# Editing an antibody against archaeal ribosomal protein eS17

The target is small ribosomal subunit protein eS17, from Archaea: MGNIRSQKIKRTSKELVAKYHQHLSTDFDKNKILVNKLTNVGSKRMRNRIAGYVTRIMVQIKDGKVQVIEKLAVGGATQFK

The starting antibody Fv: VH: EVQLVESGGGLVQPGGSLRLSCAASGFTLSDYNMSWVRQAPGKGLEWVSVIGKYGSIYYADSVKGRFTISRHNSKNTLYLQMNSLRAEDTAVYYCARMDFTDSVWGQGTTVTVSS VL: DIVMTQSPSFLSASVGDRVTITCRASQGIIALLAWYQQKPGKAPKLLIYALDDLYSGVPSRFSGSGSGTEFTLTISSLQPEDFATYYCQQSDSSPRVTFGQGTKLEIK

Predicted structure:
Amino acid sequence: MGNIRSQKIKRTSKELVAKYHQHLSTDFDKNKILVNKLTNVGSKRMRNRIAGYVTRIMVQIKDGKVQVIEKLAVGGATQFK
Amino acid sequence: EVQLVESGGGLVQPGGSLRLSCAASGFTLSDYNMSWVRQAPGKGLEWVSVIGKYGSIYYADSVKGRFTISRHNSKNTLYLQMNSLRAEDTAVYYCARMDFTDSVWGQGTTVTVSS
Amino acid sequence: DIVMTQSPSFLSASVGDRVTITCRASQGIIALLAWYQQKPGKAPKLLIYALDDLYSGVPSRFSGSGSGTEFTLTISSLQPEDFATYYCQQSDSSPRVTFGQGTKLEIK
């Protein structure tokens, strides 16, 4: 039960970072605003957990522990390594 | 205090060149998407160019091939090199830090392209 | 490119009026839509960000709404200091942005 919700939070967070990393930052409160606008995830609690995980990924990117690979121009998706 | 100060505007002949500078203070310029936005006399805002926080660079079609955006991180300064200037490039040029929750604008620097 | 088209281009209204300005996107956008106010000789000021969030210090008479391709800025009771030009701006294509052409609001 908890692992299913945790896996959903991780997947959604990675998809948001891949698509919207240019808007995201290491500021949880700013990231929370973006998550609330860009997701239909049901509860506020789940959106806050997504925002927390997104923020953690963004800290890892800033620290050089995770690479963001931006696709060229046309509707590009970003992938983690 | 977060601040942007543009400089380098002036009068220049068609075909000439000019380099605009934007000094940033109170924040690290390379952590943000940084844009140039211009406004011709009596006209609306026109986005010109951006250098993204991850290094991607884009230009409006009207300036592509003539203008070059760059930054110098240790000076915390954004630049716009403008070559092959035309009368239609006459405008106030703003440096802007645009984020989906905030924006910071300089006062603008005026570029006049006239014979 | 996402083209933003504002209407009307020019609006004249009286103090106390309810004013609505519309911005239409050439394709559907998510809620990364901002509204700016600009007075003559000044840099633009952010009013509304992320569709409907009021920027700090902006009076509550300003509000934003919309979805898909159509977005509105509403001033519920026009004040003399609201005489300005208003721009919408999308950032769904970040780091690229696009502005509408502007709506000049004059007080009768």

The site is mostly helical. It takes in the target's stretch from Lys19 to Ser25, a face bearing Lys30, Ile33, Leu34, Lys37 and Leu38, and a patch around Ile61.

Antibody residues are marked HC (heavy chain) or LC (light chain) and numbered sequentially along each chain; unmarked residues are the target's. Each mutant is built on the best design so far, the template. Nothing here is measured: structures and binding effects are all computational predictions.

## 1. HC Y58F

HC Y58F is predicted to leave binding about the same. This CDR-H2 tyrosine only grazes Glu70, and phenylalanine makes no lasting contact, so the hydroxyl seems to contribute little.

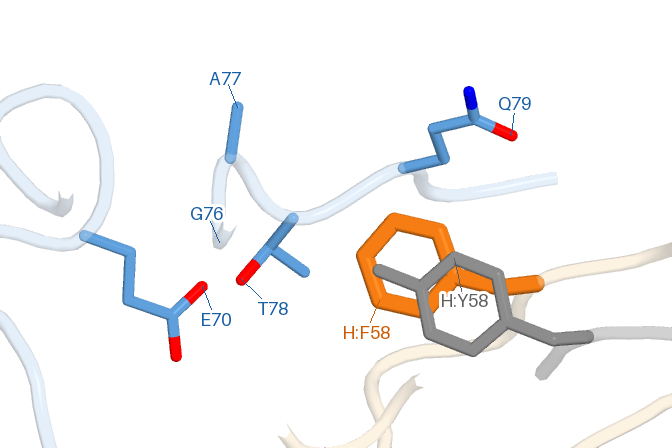
HC Y58F near Glu70, with the old side chain gray, the new one orange and target residues blue. Dashes in these pictures mark polar contacts in a single prediction; some don't hold up in repeat predictions, and the text doesn't count them.

## 2. LC A31Q

LC A31Q, in CDR-L1, brings no real predicted change. Alanine rests against Lys37, which the longer glutamine merely brushes, while LC Ile30 picks up Tyr20. The template stays.

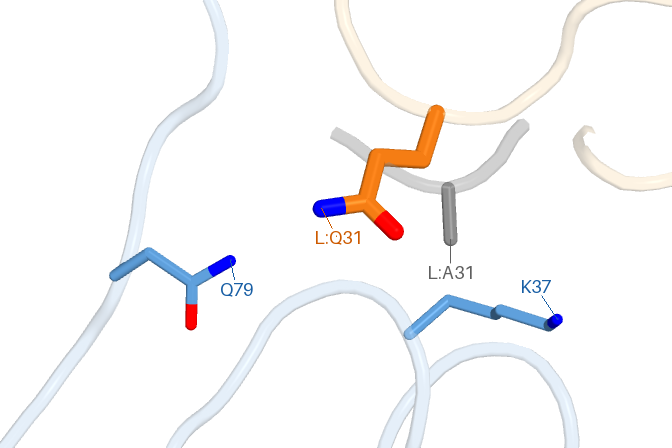
LC A31Q with Lys37 and Gln79.

## 3. HC D99K and LC A50E

Together, HC D99K and LC A50E are predicted to weaken binding sharply. In the template, HC Asp99 forms a salt bridge with Lys30, and LC Ala50 nestles against Lys37, hydrogen-bonding to it through the backbone. The mutant cannot be placed reliably. Charge repulsion at Lys30 or crowding at Lys37 could be responsible.

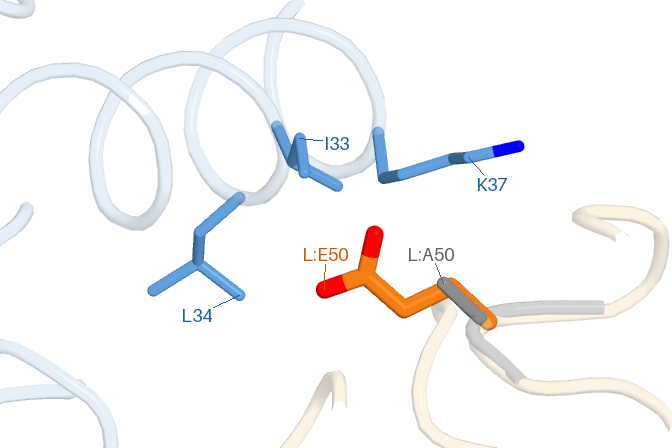
LC A50E laid onto the template's pose, beside Ile33, Leu34 and Lys37.

## 4. HC N33R

With HC N33R, predicted binding hardly moves. The CDR-H1 asparagine hydrogen-bonds to the Gln22 backbone, whereas arginine only skims Gln22 and His23. The HC Asp99 salt bridge and LC Leu32's contact with Leu34 also go, suggesting that none of these is indispensable.

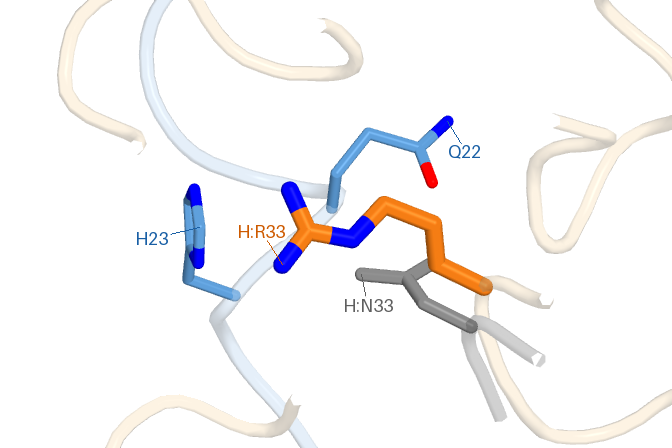
HC N33R with Gln22 and His23.

## 5. LC A31W and LC S94Q

The mutant carrying LC A31W and LC S94Q is less likely to bind, by the model. Both edits enlarge small residues, one against Lys37 and the other against His23. Bulk may be the trouble, but without a dependable pose the contacts cannot say.

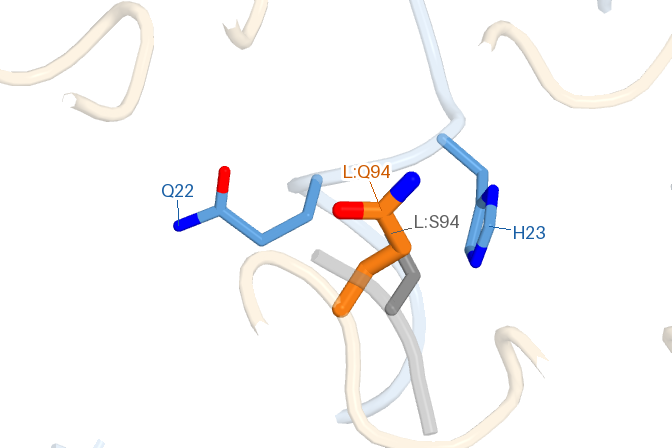
LC S94Q with Gln22 and His23.

## 6. LC A31P

LC A31P is predicted to boost binding and becomes the template. Proline keeps alanine's contact with Lys37, HC Asp31 gains a salt bridge to Lys62, and LC Ile30 reaches Tyr20. That last contact also appeared with glutamine, without benefit. Proline restricts the backbone, so it may hold CDR-L1 in a shape that suits the helix.

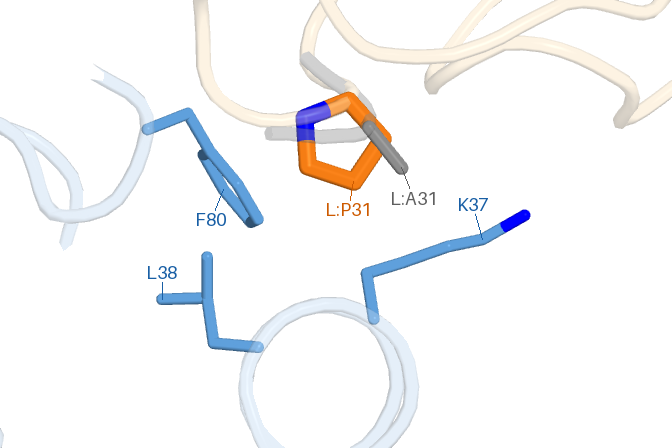
LC A31P with Lys37, Leu38 and Phe80.

## 7. LC Y49N and LC S94R

Pairing LC Y49N with LC S94R gives neither a predicted gain nor a loss. The framework position loses its faint contact with Ile33, and the CDR-L3 arginine leaves His23 to graze Gln22. The pose shifts: LC Pro31 replaces LC Ile30 at Leu38, LC Ser93 meets Tyr20, and LC Ser91 loses its backbone hydrogen bond to His23. These trades may cancel out.

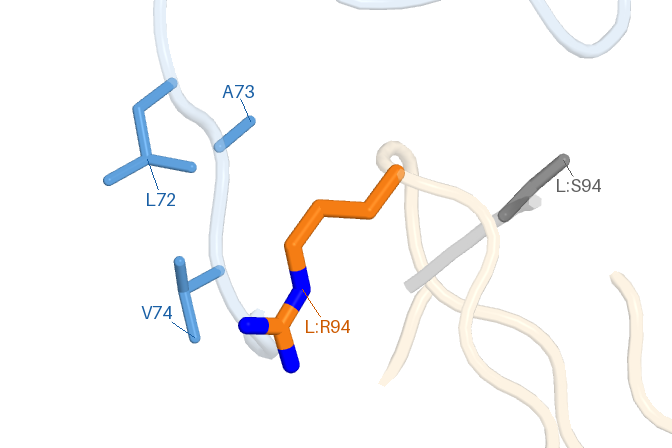
LC S94R, with the old binder laid onto the new pose, near Leu72, Ala73 and Val74.

## 8. HC F100Y and LC I29L

HC F100Y plus LC I29L leaves predicted binding level. In CDR-H3, tyrosine keeps phenylalanine's contacts with Lys30, Ile33 and Leu34, adding His23 and a hydrogen bond to the Lys30 backbone. LC position 29 stays off the target, and LC Pro95 loses Gln22. Either ring seems to suit this largely hydrophobic patch.

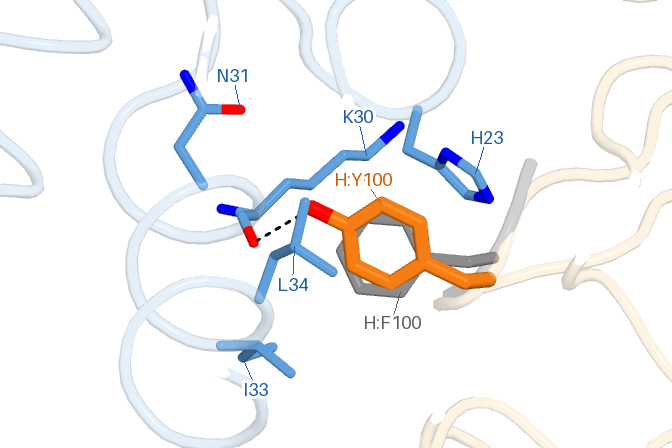
HC F100Y among His23, Lys30, Ile33 and Leu34.

## 9. HC Y54F and HC T101S

Combining HC Y54F and HC T101S is predicted to strengthen binding, and both carry forward. Phenylalanine gives up tyrosine's hydrogen bond to the Leu24 backbone, keeps His21 and Gln22, and reaches Ile61 and Ile69. Serine loosens threonine's contact with Lys30. A ring better seated against the isoleucines is a plausible reason, though neither edit is tested alone.

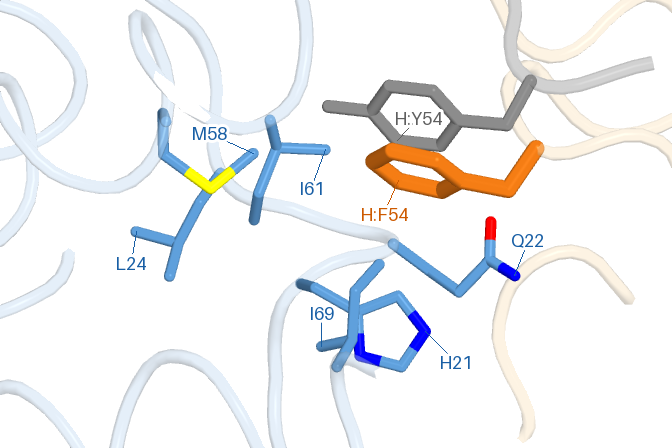
HC Y54F with His21, Gln22, Leu24, Ile61 and Ile69.

## 10. LC P31Q and LC A50Q

LC P31Q with LC A50Q produces a large predicted loss. Two compact residues against Lys37 become long and polar, and no trustworthy pose emerges. Glutamine at LC 31 matched alanine earlier, which casts suspicion on LC 50, but giving up proline probably costs something too.

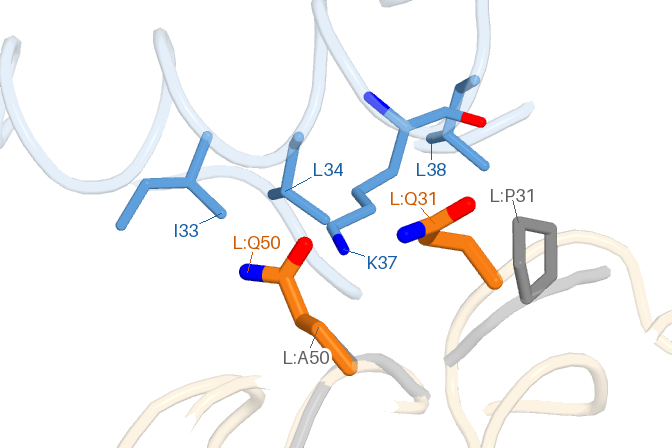
LC P31Q and LC A50Q laid onto the template's pose, beside Ile33, Leu34, Lys37 and Leu38.

## 11. LC D53Y and LC P95G

LC D53Y and LC P95G yield a predicted gain, and this mutant becomes the template. In CDR-L2, a salt bridge to Lys37 gives way to a ring lying against Ile33 and Lys37, whose long side chain offers a nonpolar surface. Glycine drops proline's contact with Gln22 and just brushes His23.

Nearby, LC Asp92 takes over from LC Ser91 in hydrogen-bonding to His23 through the backbone, LC Pro31 replaces LC Ile30 at Leu38, and LC Ser93 meets Tyr20. HC Phe54 leaves Gln22. The new aromatic contact, a more flexible CDR-L3, or both may explain the gain.

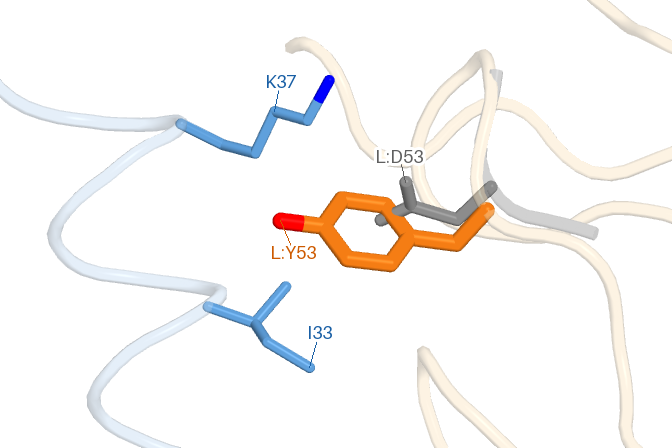
LC D53Y with Ile33 and Lys37.

## 12. HC G52W and LC S93G

HC G52W alongside LC S93G is predicted to diminish binding. Tryptophan presses against Gln22 and His23, where glycine only skirted Gln22, while trimming LC Ser93 leaves faint contacts with Lys19 and Tyr20. The bulky ring may strain CDR-H2, or the looser hold on Tyr20 may matter.

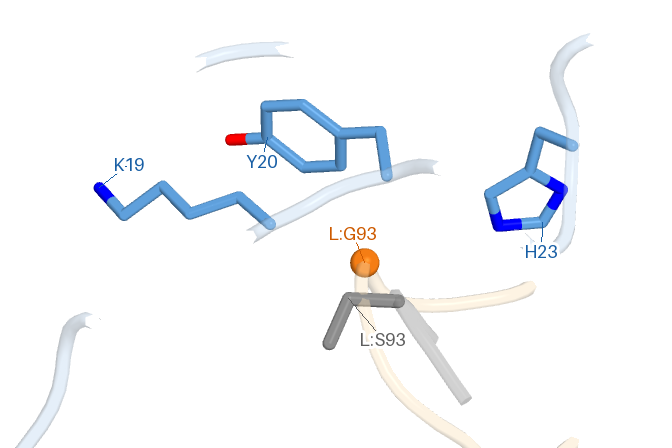
LC S93G with Lys19, Tyr20 and His23.

## 13. HC K53R and LC L32F

HC K53R and LC L32F make the antibody less likely to bind, by the model. Arginine keeps lysine's hydrogen bond to the Leu24 backbone and adds one to the His21 backbone, but no longer lies along Gln22. Phenylalanine adds Tyr20 and Leu38 to leucine's His23 and Leu34. Meanwhile LC Ala50 stops resting against Lys37, so the larger residues may disturb an already close fit.

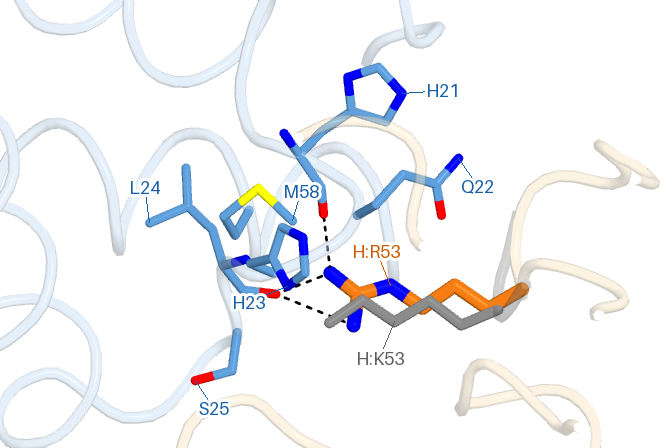
HC K53R with His21, Gln22 and Leu24.

## 14. LC S93K

LC S93K has little predicted effect. Lysine leans on Tyr20 just as serine does, and its length and charge find no new partner.

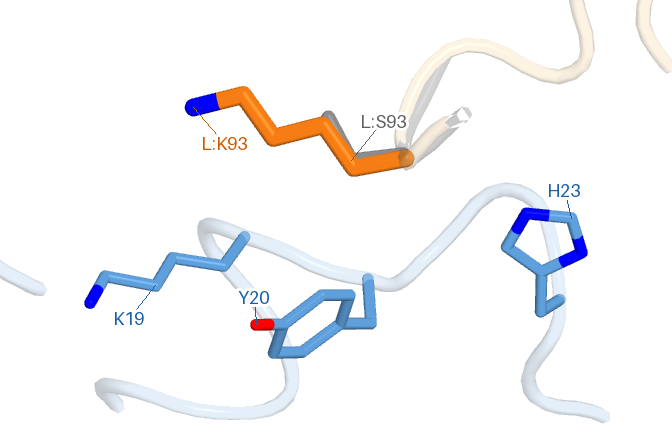
LC S93K with Lys19, Tyr20 and His23.

## 15. LC S91F and LC S93Y

Predicted binding holds steady with LC S91F and LC S93Y. Phenylalanine firms up a marginal contact with His23, and tyrosine keeps Tyr20. CDR-L3 apparently has room for both rings but gains nothing overall.

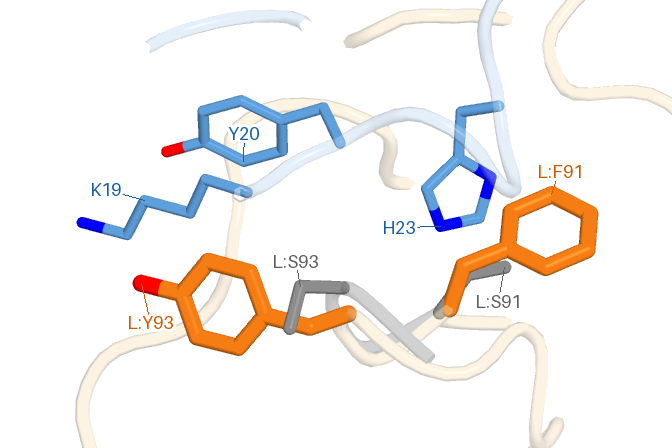
LC S91F and LC S93Y with Lys19, Tyr20 and His23.

## 16. HC F54H

HC F54H is predicted to bind about as well as the template. Histidine keeps His21 and Ile61, loses Val68 and adds a hydrogen bond to His21. A polar ring seems acceptable here, perhaps because the new bond offsets the lost contact.

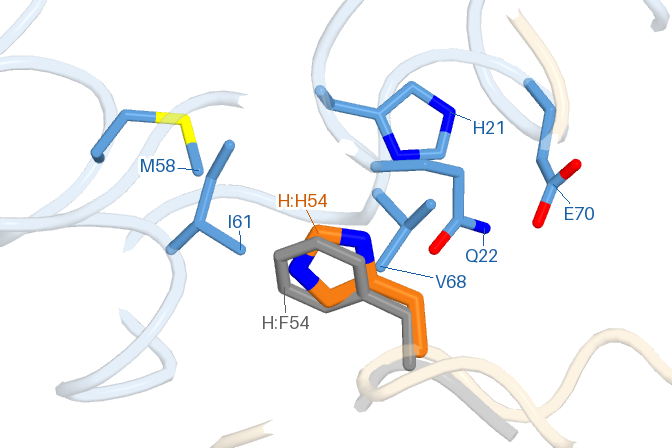
HC F54H with His21, Ile61 and Val68.

## What eS17 wants from a binder

The best design is mutant 11, which carries HC Y54F, HC T101S, LC A31P, LC D53Y and LC P95G. It has a confidently modelled interface and is predicted to bind far better than the start.

Its sequence: VH: EVQLVESGGGLVQPGGSLRLSCAASGFTLSDYNMSWVRQAPGKGLEWVSVIGKFGSIYYADSVKGRFTISRHNSKNTLYLQMNSLRAEDTAVYYCARMDFSDSVWGQGTTVTVSS VL: DIVMTQSPSFLSASVGDRVTITCRASQGIIPLLAWYQQKPGKAPKLLIYALDYLYSGVPSRFSGSGSGTEFTLTISSLQPEDFATYYCQQSDSSGRVTFGQGTKLEIK

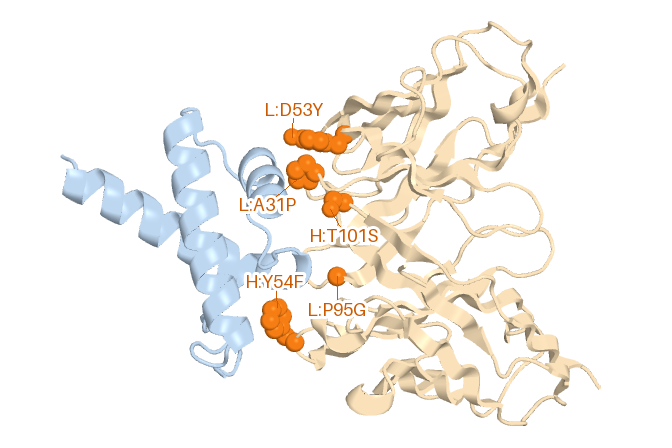
The final complex, with the target pale blue, the binder pale orange and side chains that differ from the start as orange spheres.

The predictions favor a close fit around Lys37: proline at LC 31, alanine at LC 50, aspartate at LC 52 for a salt bridge, and tyrosine at LC 53 spanning Ile33 and Lys37. Of the retained edits, only the proline shows its benefit in isolation.

They also favor rings on the hydrophobic patches, with phenylalanine or tyrosine at HC 100 over Ile33 and Leu34, and phenylalanine or histidine at HC 54 by His21 and Ile61. LC Leu32 covers His23 and Leu34. HC Asn33 and HC Lys53 hydrogen-bond to the target's backbone, HC Asp31 pairs with Lys62, and LC 93 accepts varied side chains against Tyr20.

The clearest thing to avoid is a longer, polar residue at LC 50, shared by both large predicted losses. Extra bulk at LC 31, LC 32 or HC 52 also looks risky, though all these warnings come from paired edits. Added contacts alone do not guarantee a predicted gain.